# Nanobody variants against a bacterial alkyl sulfatase

Target, bacterial alkyl sulfatase (possibly one domain): MGGEQEAIKKAQADFDKGNYRWVAEVLKHVVFANPESGKGKALLADAYEQMGYQAESGPWRSVYLQGAYELRNGTPSAGGTNVASPDIIKNMPPEMLFDYLAMRILPEKAAGKAFVMNLNFTDLDEKYSLYVENSVLNHTTKIAEKPDVALVLTKATLDDVQLGNITLEKAIADGQIKLDGNPQVLKDFVGMLDNFNFWFNIVTP

Starting nanobody, numbered sequentially: QLQLVESGGGLVQAGGSMRLSCAASRNIKNLVMGWHRQAPGKQRELVAKIYFGSIEYADSVKGRFTISRDNTKNTVYLQMNSLKVEDTAVYYCAAAGFLFPFDYWGQGTQVTVSS

Structure prediction before any mutation:
């Protein structure tokens, strides 16, 4: 890595080029490894702020701008907060979701794992391949011919799973999600995500 | 919206056992559920999570702690055995969506392990 300071210098250069998603990906690892990194937190907050300005969805703009605020100022309360809402989930297009999930990969959980997942959102007429390798999640519209798992679903069904209206298992059993390939890959993918600490691992002193 | 309320915390001697409960205001069977803890002056850390039929534990608690849930009561439990002084912390219940990184947190319950 070349040390924390070198990573921050490289990230600043990428920020100056407008590569905000990459800056956020790199610096979340730096800040996670060193929560005392004031310069790392500041640049990460700046990257989230720019991603908020570029977001076309009001709820997602609010999520990114809230993240920047918390990185700069700490969390507003010690109690529970509810940042997940139907509006945020329903207005999250798949590419934005995948960018967000990429920022939530826990490198230590993803180390040594590699797989490809195909997703076909039939209500959107959108298809994606998600690649996990080298502790990085990437997505593309060039569909892999030999995925480890393939899902056919509506985005609406995925939203329902996220909102708790139906379990993933029930949606598959009912035929709302067609799963082909290795279902363990999907479980592995969820297992490498930071499910709970959307902003808290970055911001908590 | 989802509300989470922890209970069952308190004072316990080292080597003892304690069970924490987290009551949810609505159905939690479709969510990633977990327990975190925060000791004074330290970062909040994941203790255990349960999702999609799978359970994960922090290395520091494996073999001593057990997470479970009762979906009919919308309640998640943390059974803590063989408690150590270093387990002293505020324990938080948390819920998150399956793929989306949105989460809900309880207010926490204090666990104090005395030597």

All structures and binding effects here are computed and would need confirming by experiment.

## Trial 1: D103P

Problem: What does proline do at binder position 103 in CDR3?

Solution: D103P is predicted to strengthen binding and joins the baseline. Aspartate only grazes the target, whereas proline rests against target F196, probably a better partner for a nonpolar ring than for a charge.

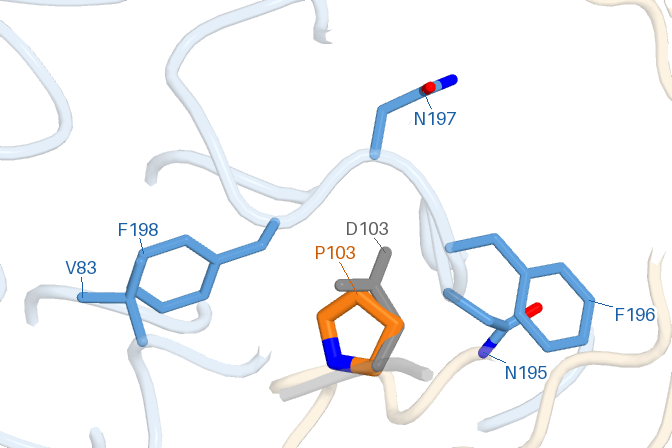
D103P near target F196 and F198, with the old side chain gray, the new one orange and target residues blue. Here and below, any dashes link polar atoms that lie close in one sampled model; the text follows the consensus of the predictions, so the two can differ.

## Trial 2: A95L

Problem: Does enlarging the binder's A95 in CDR3 matter?

Solution: A95L is predicted to be neutral, so the baseline stays. Both side chains merely skim target F196, suggesting that the added bulk finds little to grip.

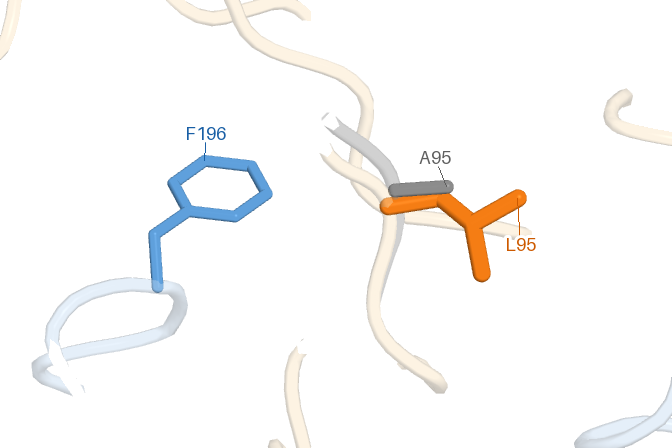
A95L beside target F196.

## Trial 3: L99P, P101K, Y104N

Problem: How do these three CDR3 edits fare together?

Solution: L99P, P101K and Y104N are predicted to be strongly deleterious. In the baseline, binder L99 meets target Q162 and F189, P101 nestles against target Y100, L101 and R104, and Y104 touches target N82. The variant cannot be placed reliably, and no single edit can be blamed.

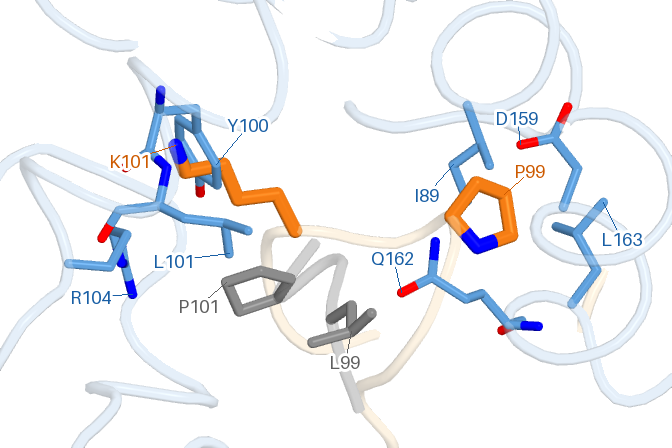
L99P and P101K overlaid on the baseline pose, near target Y100, R104 and Q162.

## Trial 4: F102R

Problem: What happens when arginine replaces the binder's F102 in CDR3?

Solution: F102R is predicted to weaken binding. Phenylalanine contacts a hydrophobic patch of target V63, A84, I88, M92, Y100 and F198. Arginine keeps only A84, and a hydrogen bond to that residue's backbone apparently cannot compensate.

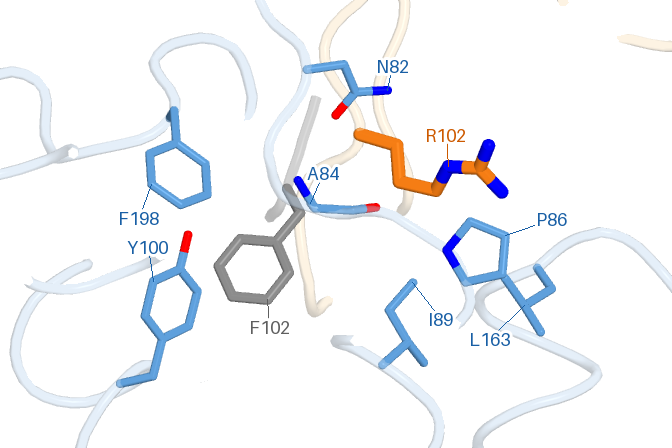
F102R near target A84, Y100 and F198.

## Trial 5: G97D

Problem: How does aspartate compare with the binder's G97 in CDR3?

Solution: The prediction for G97D is deleterious. Glycine brushes target Q162, while aspartate brushes target V161, I166, T167 and L168. This mostly nonpolar neighborhood may suit a charge poorly.

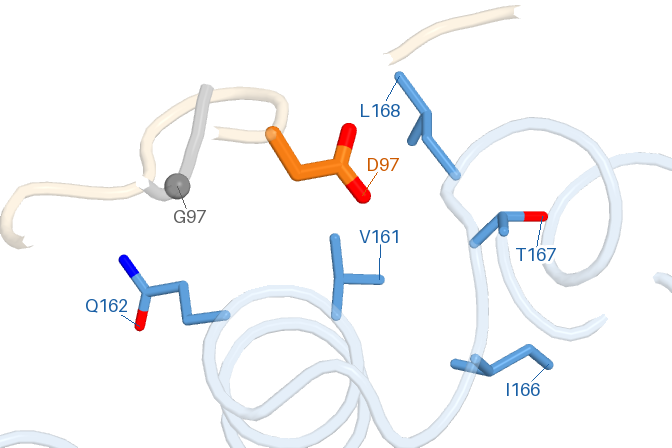
G97D near target V161, Q162 and L168.

## Trial 6: F102Q

Problem: What about uncharged glutamine at binder position 102?

Solution: F102Q is predicted to weaken binding. Glutamine touches target V83 and hydrogen-bonds to the backbone of target A84, but gives up most of the hydrophobic patch. Lost nonpolar contact could explain both this result and arginine's.

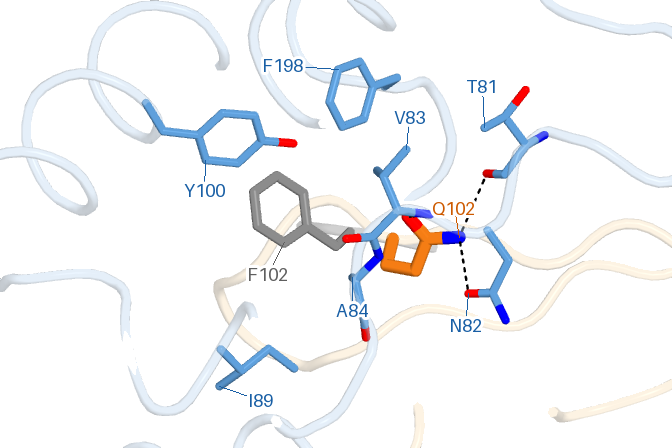
F102Q near target V83, A84 and F198.

## Trial 7: L99S

Problem: What follows from changing only the binder's L99, to serine?

Solution: L99S is predicted to weaken binding sharply, leaving no dependable bound arrangement. Leucine reaches target F189 while its backbone hydrogen-bonds to target Q162. Small, polar serine probably removes a hydrophobic anchor.

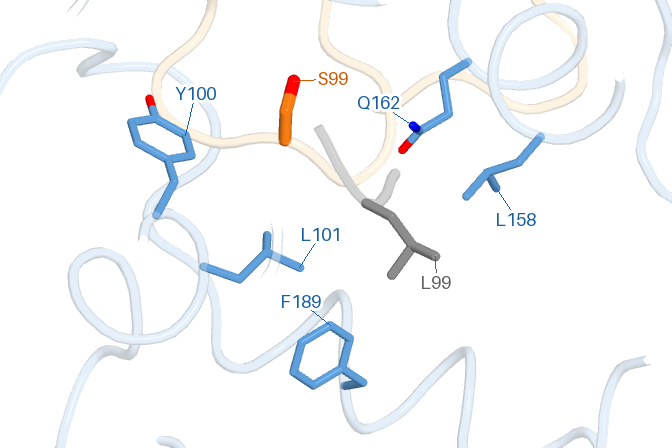
L99S overlaid on the baseline pose, near target Q162 and F189.

## Trial 8: V32Y

Problem: How does tyrosine fare at binder position 32 in CDR1?

Solution: V32Y is predicted to be highly deleterious. Valine lies against target N195 and F196. Tyrosine may be too large for that space, though the variant's placement is too uncertain to tell.

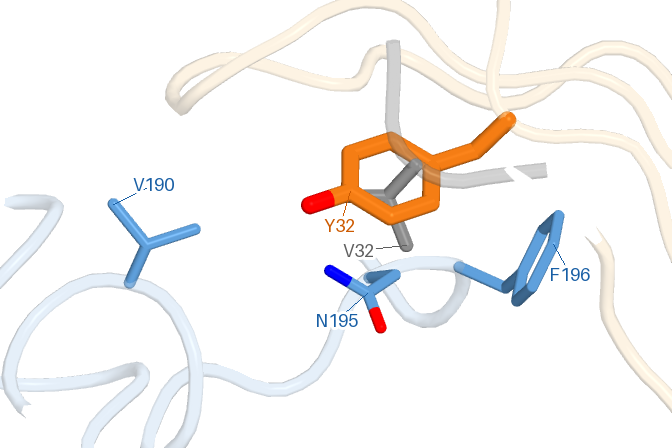
V32Y near target N195 and F196.

## Trial 9: N27D, L99D, Y104D

Problem: What do three aspartates across CDR1 and CDR3 do?

Solution: Together, N27D, L99D and Y104D are predicted to weaken binding. The binder shifts: position 27 loses its backbone hydrogen bond to target G164, 99 loses target F189, and 104 loosens from target N82. Their separate effects are unresolved.

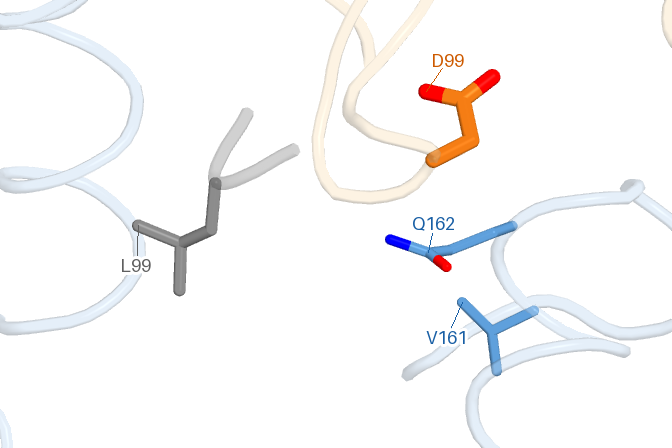
L99D near target V161 and Q162, with the old binder overlaid on the new pose.

## Trial 10: M33L, L99Y, P103T

Problem: How does one CDR1 edit combine with two in CDR3?

Solution: M33L, L99Y and P103T are predicted to weaken binding greatly, and no trustworthy complex emerges. Binder M33 hardly reaches the target, whereas L99 and P103 contact target F189 and F196, respectively. The CDR3 edits are likelier causes, but neither is isolated.

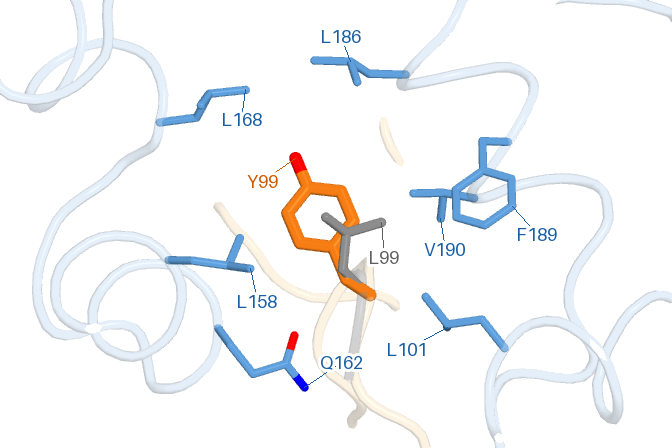
L99Y near target L158, Q162 and F189.

## Trial 11: L99Q

Problem: How does glutamine, close to leucine in size, serve at binder position 99?

Solution: L99Q is predicted to be severely deleterious, with no reliable placement. As with serine, the result suggests that the site beside target F189 prefers a nonpolar side chain.

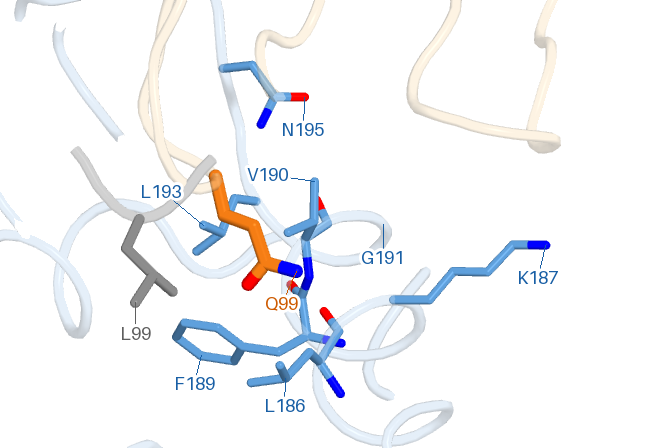
L99Q overlaid on the baseline pose, near target F189 and V190.

## Trial 12: F102I

Problem: What does isoleucine do at binder position 102?

Solution: F102I is predicted to be neutral, and the baseline keeps phenylalanine. Isoleucine retains target A84, Y100 and F198 and adds V83. Hydrophobicity seems to matter more here than aromaticity.

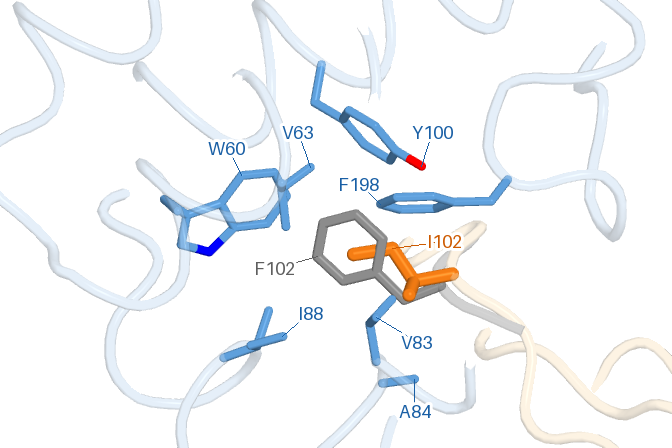
F102I near target A84, Y100 and F198.

## Trial 13: P103F

Problem: How does phenylalanine compare with the binder's P103?

Solution: P103F is predicted to weaken binding. It reaches beyond target F196 to N197 and F198, but binder P101 loses its backbone hydrogen bond to target Y100 and its contacts with target L101 and N195. Proline may support the loop's shape better.

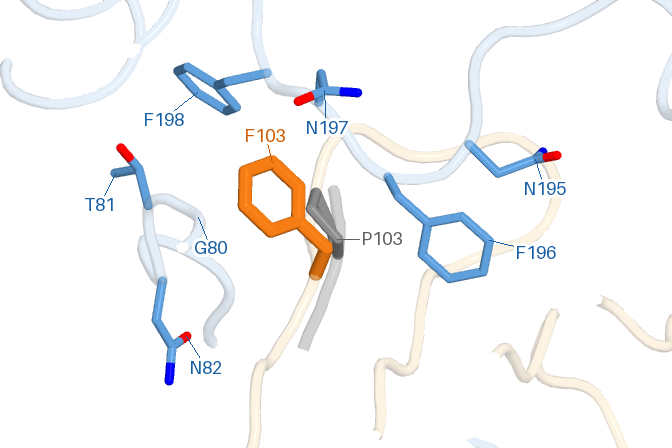
P103F near target F196, N197 and F198.

## Trial 14: G53D

Problem: What does aspartate do at binder position 53 in CDR2?

Solution: G53D is predicted to be beneficial and enters the baseline. Glycine makes no lasting target contact, while aspartate forms a salt bridge with target K187, the likely source of the gain.

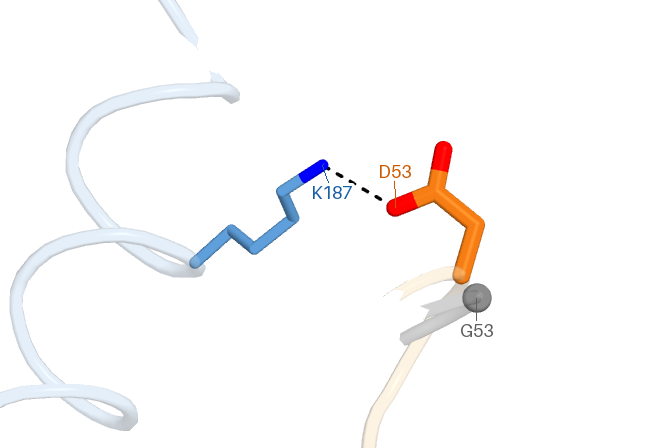
G53D beside target K187.

## Trial 15: K29V, G34L, S54R

Problem: How do two CDR1 edits combine with one in CDR2?

Solution: K29V, G34L and S54R are predicted to strengthen binding, and all join the baseline. Binder position 29 still touches target T167, and L34 meets target N195. Binder R54 trades serine's hydrogen bond to target K187 for one to Q184, plus a salt bridge with target D188. This trial alone cannot assign credit.

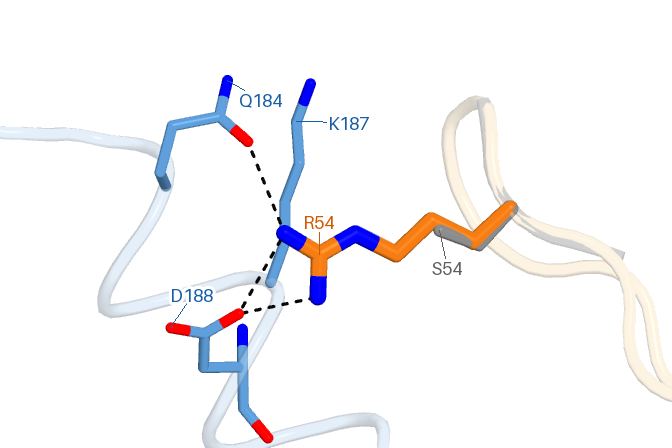
S54R near target Q184, K187 and D188.

## Trial 16: F52D

Problem: What does another CDR2 aspartate do, at binder position 52?

Solution: F52D is predicted to be strongly deleterious. Phenylalanine lies against target K187 and V190. Aspartate forms a salt bridge with that lysine but loses the valine. With binder D53 already paired there, extra charge probably cannot repay the lost nonpolar contact.

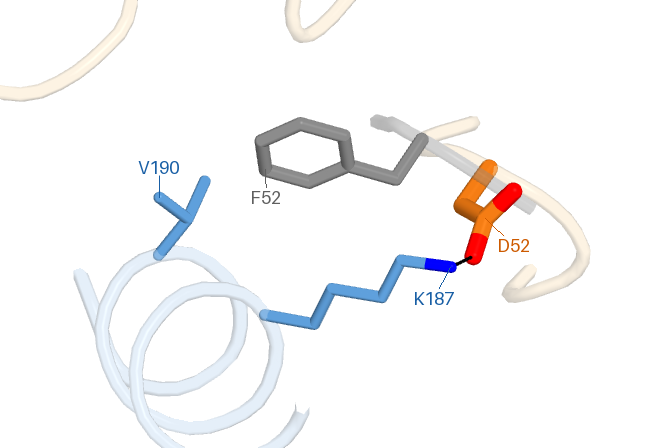
F52D near target K187 and V190.

## Trial 17: V29K

Problem: Does restoring lysine at binder position 29 matter?

Solution: The prediction for V29K is neutral, so valine stays. Either residue touches target T167, suggesting a tolerant position.

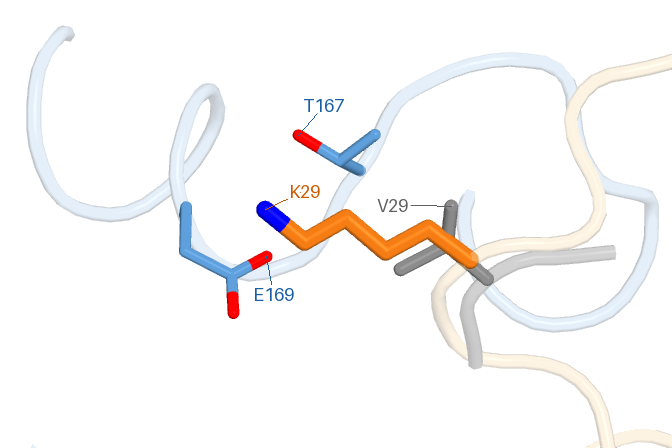
V29K near target T167 and E169.

## Trial 18: L34G

Problem: Does restoring glycine at binder position 34 matter?

Solution: L34G is predicted to be neutral, and leucine stays. Its contact with target N195 disappears, but binder V32 regains that residue, and binder K49 and A96 regain target F196. Both neutral reversions point to S54R as the useful edit in trial 15, though it is never tried alone.

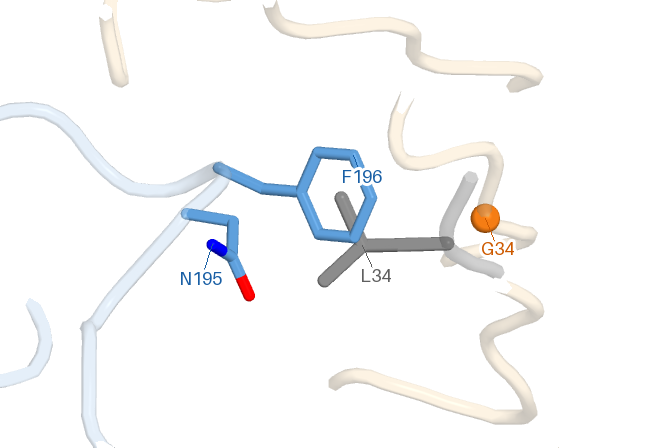
L34G near target N195 and F196.

## The best design

The best design carries K29V, G34L, G53D, S54R and D103P. It is predicted to bind far better than the start, with a confidently modelled interface.

Final sequence: QLQLVESGGGLVQAGGSMRLSCAASRNIVNLVMLWHRQAPGKQRELVAKIYFDRIEYADSVKGRFTISRDNTKNTVYLQMNSLKVEDTAVYYCAAAGFLFPFPYWGQGTQVTVSS

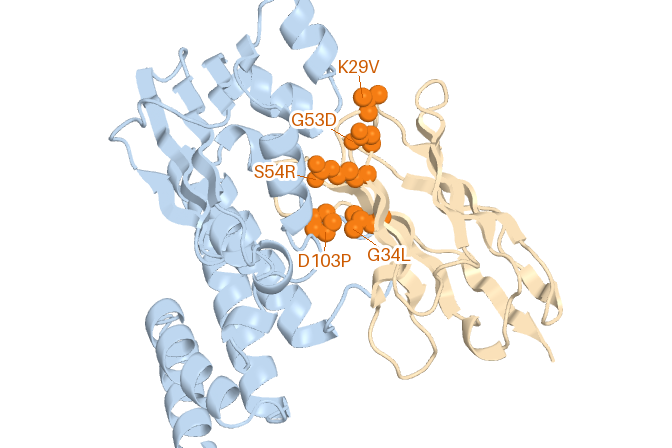
The final complex, with the target pale blue, the binder pale orange and side chains that differ from the start as orange spheres.

## What this target wants

The predictions favor a hydrophobic CDR3: leucine at 99 against target F189, phenylalanine or isoleucine at 102 against target Y100 and F198, and proline at 103 against target F196. Binder F98, F100 and P101 add nonpolar contact, though none is varied alone.

In CDR2, they favor phenylalanine at 52 against target V190, followed by complementary charges: aspartate at 53 for target K187 and probably arginine at 54 for target D188. In CDR1, positions 29 and 34 each accept both residues tried.

The predictions argue against polar replacements at binder positions 52, 99 and 102, aspartate at 97, and bulky aromatics at 32 or 103. Charge appears most useful where it finds a partner without displacing a hydrophobic contact.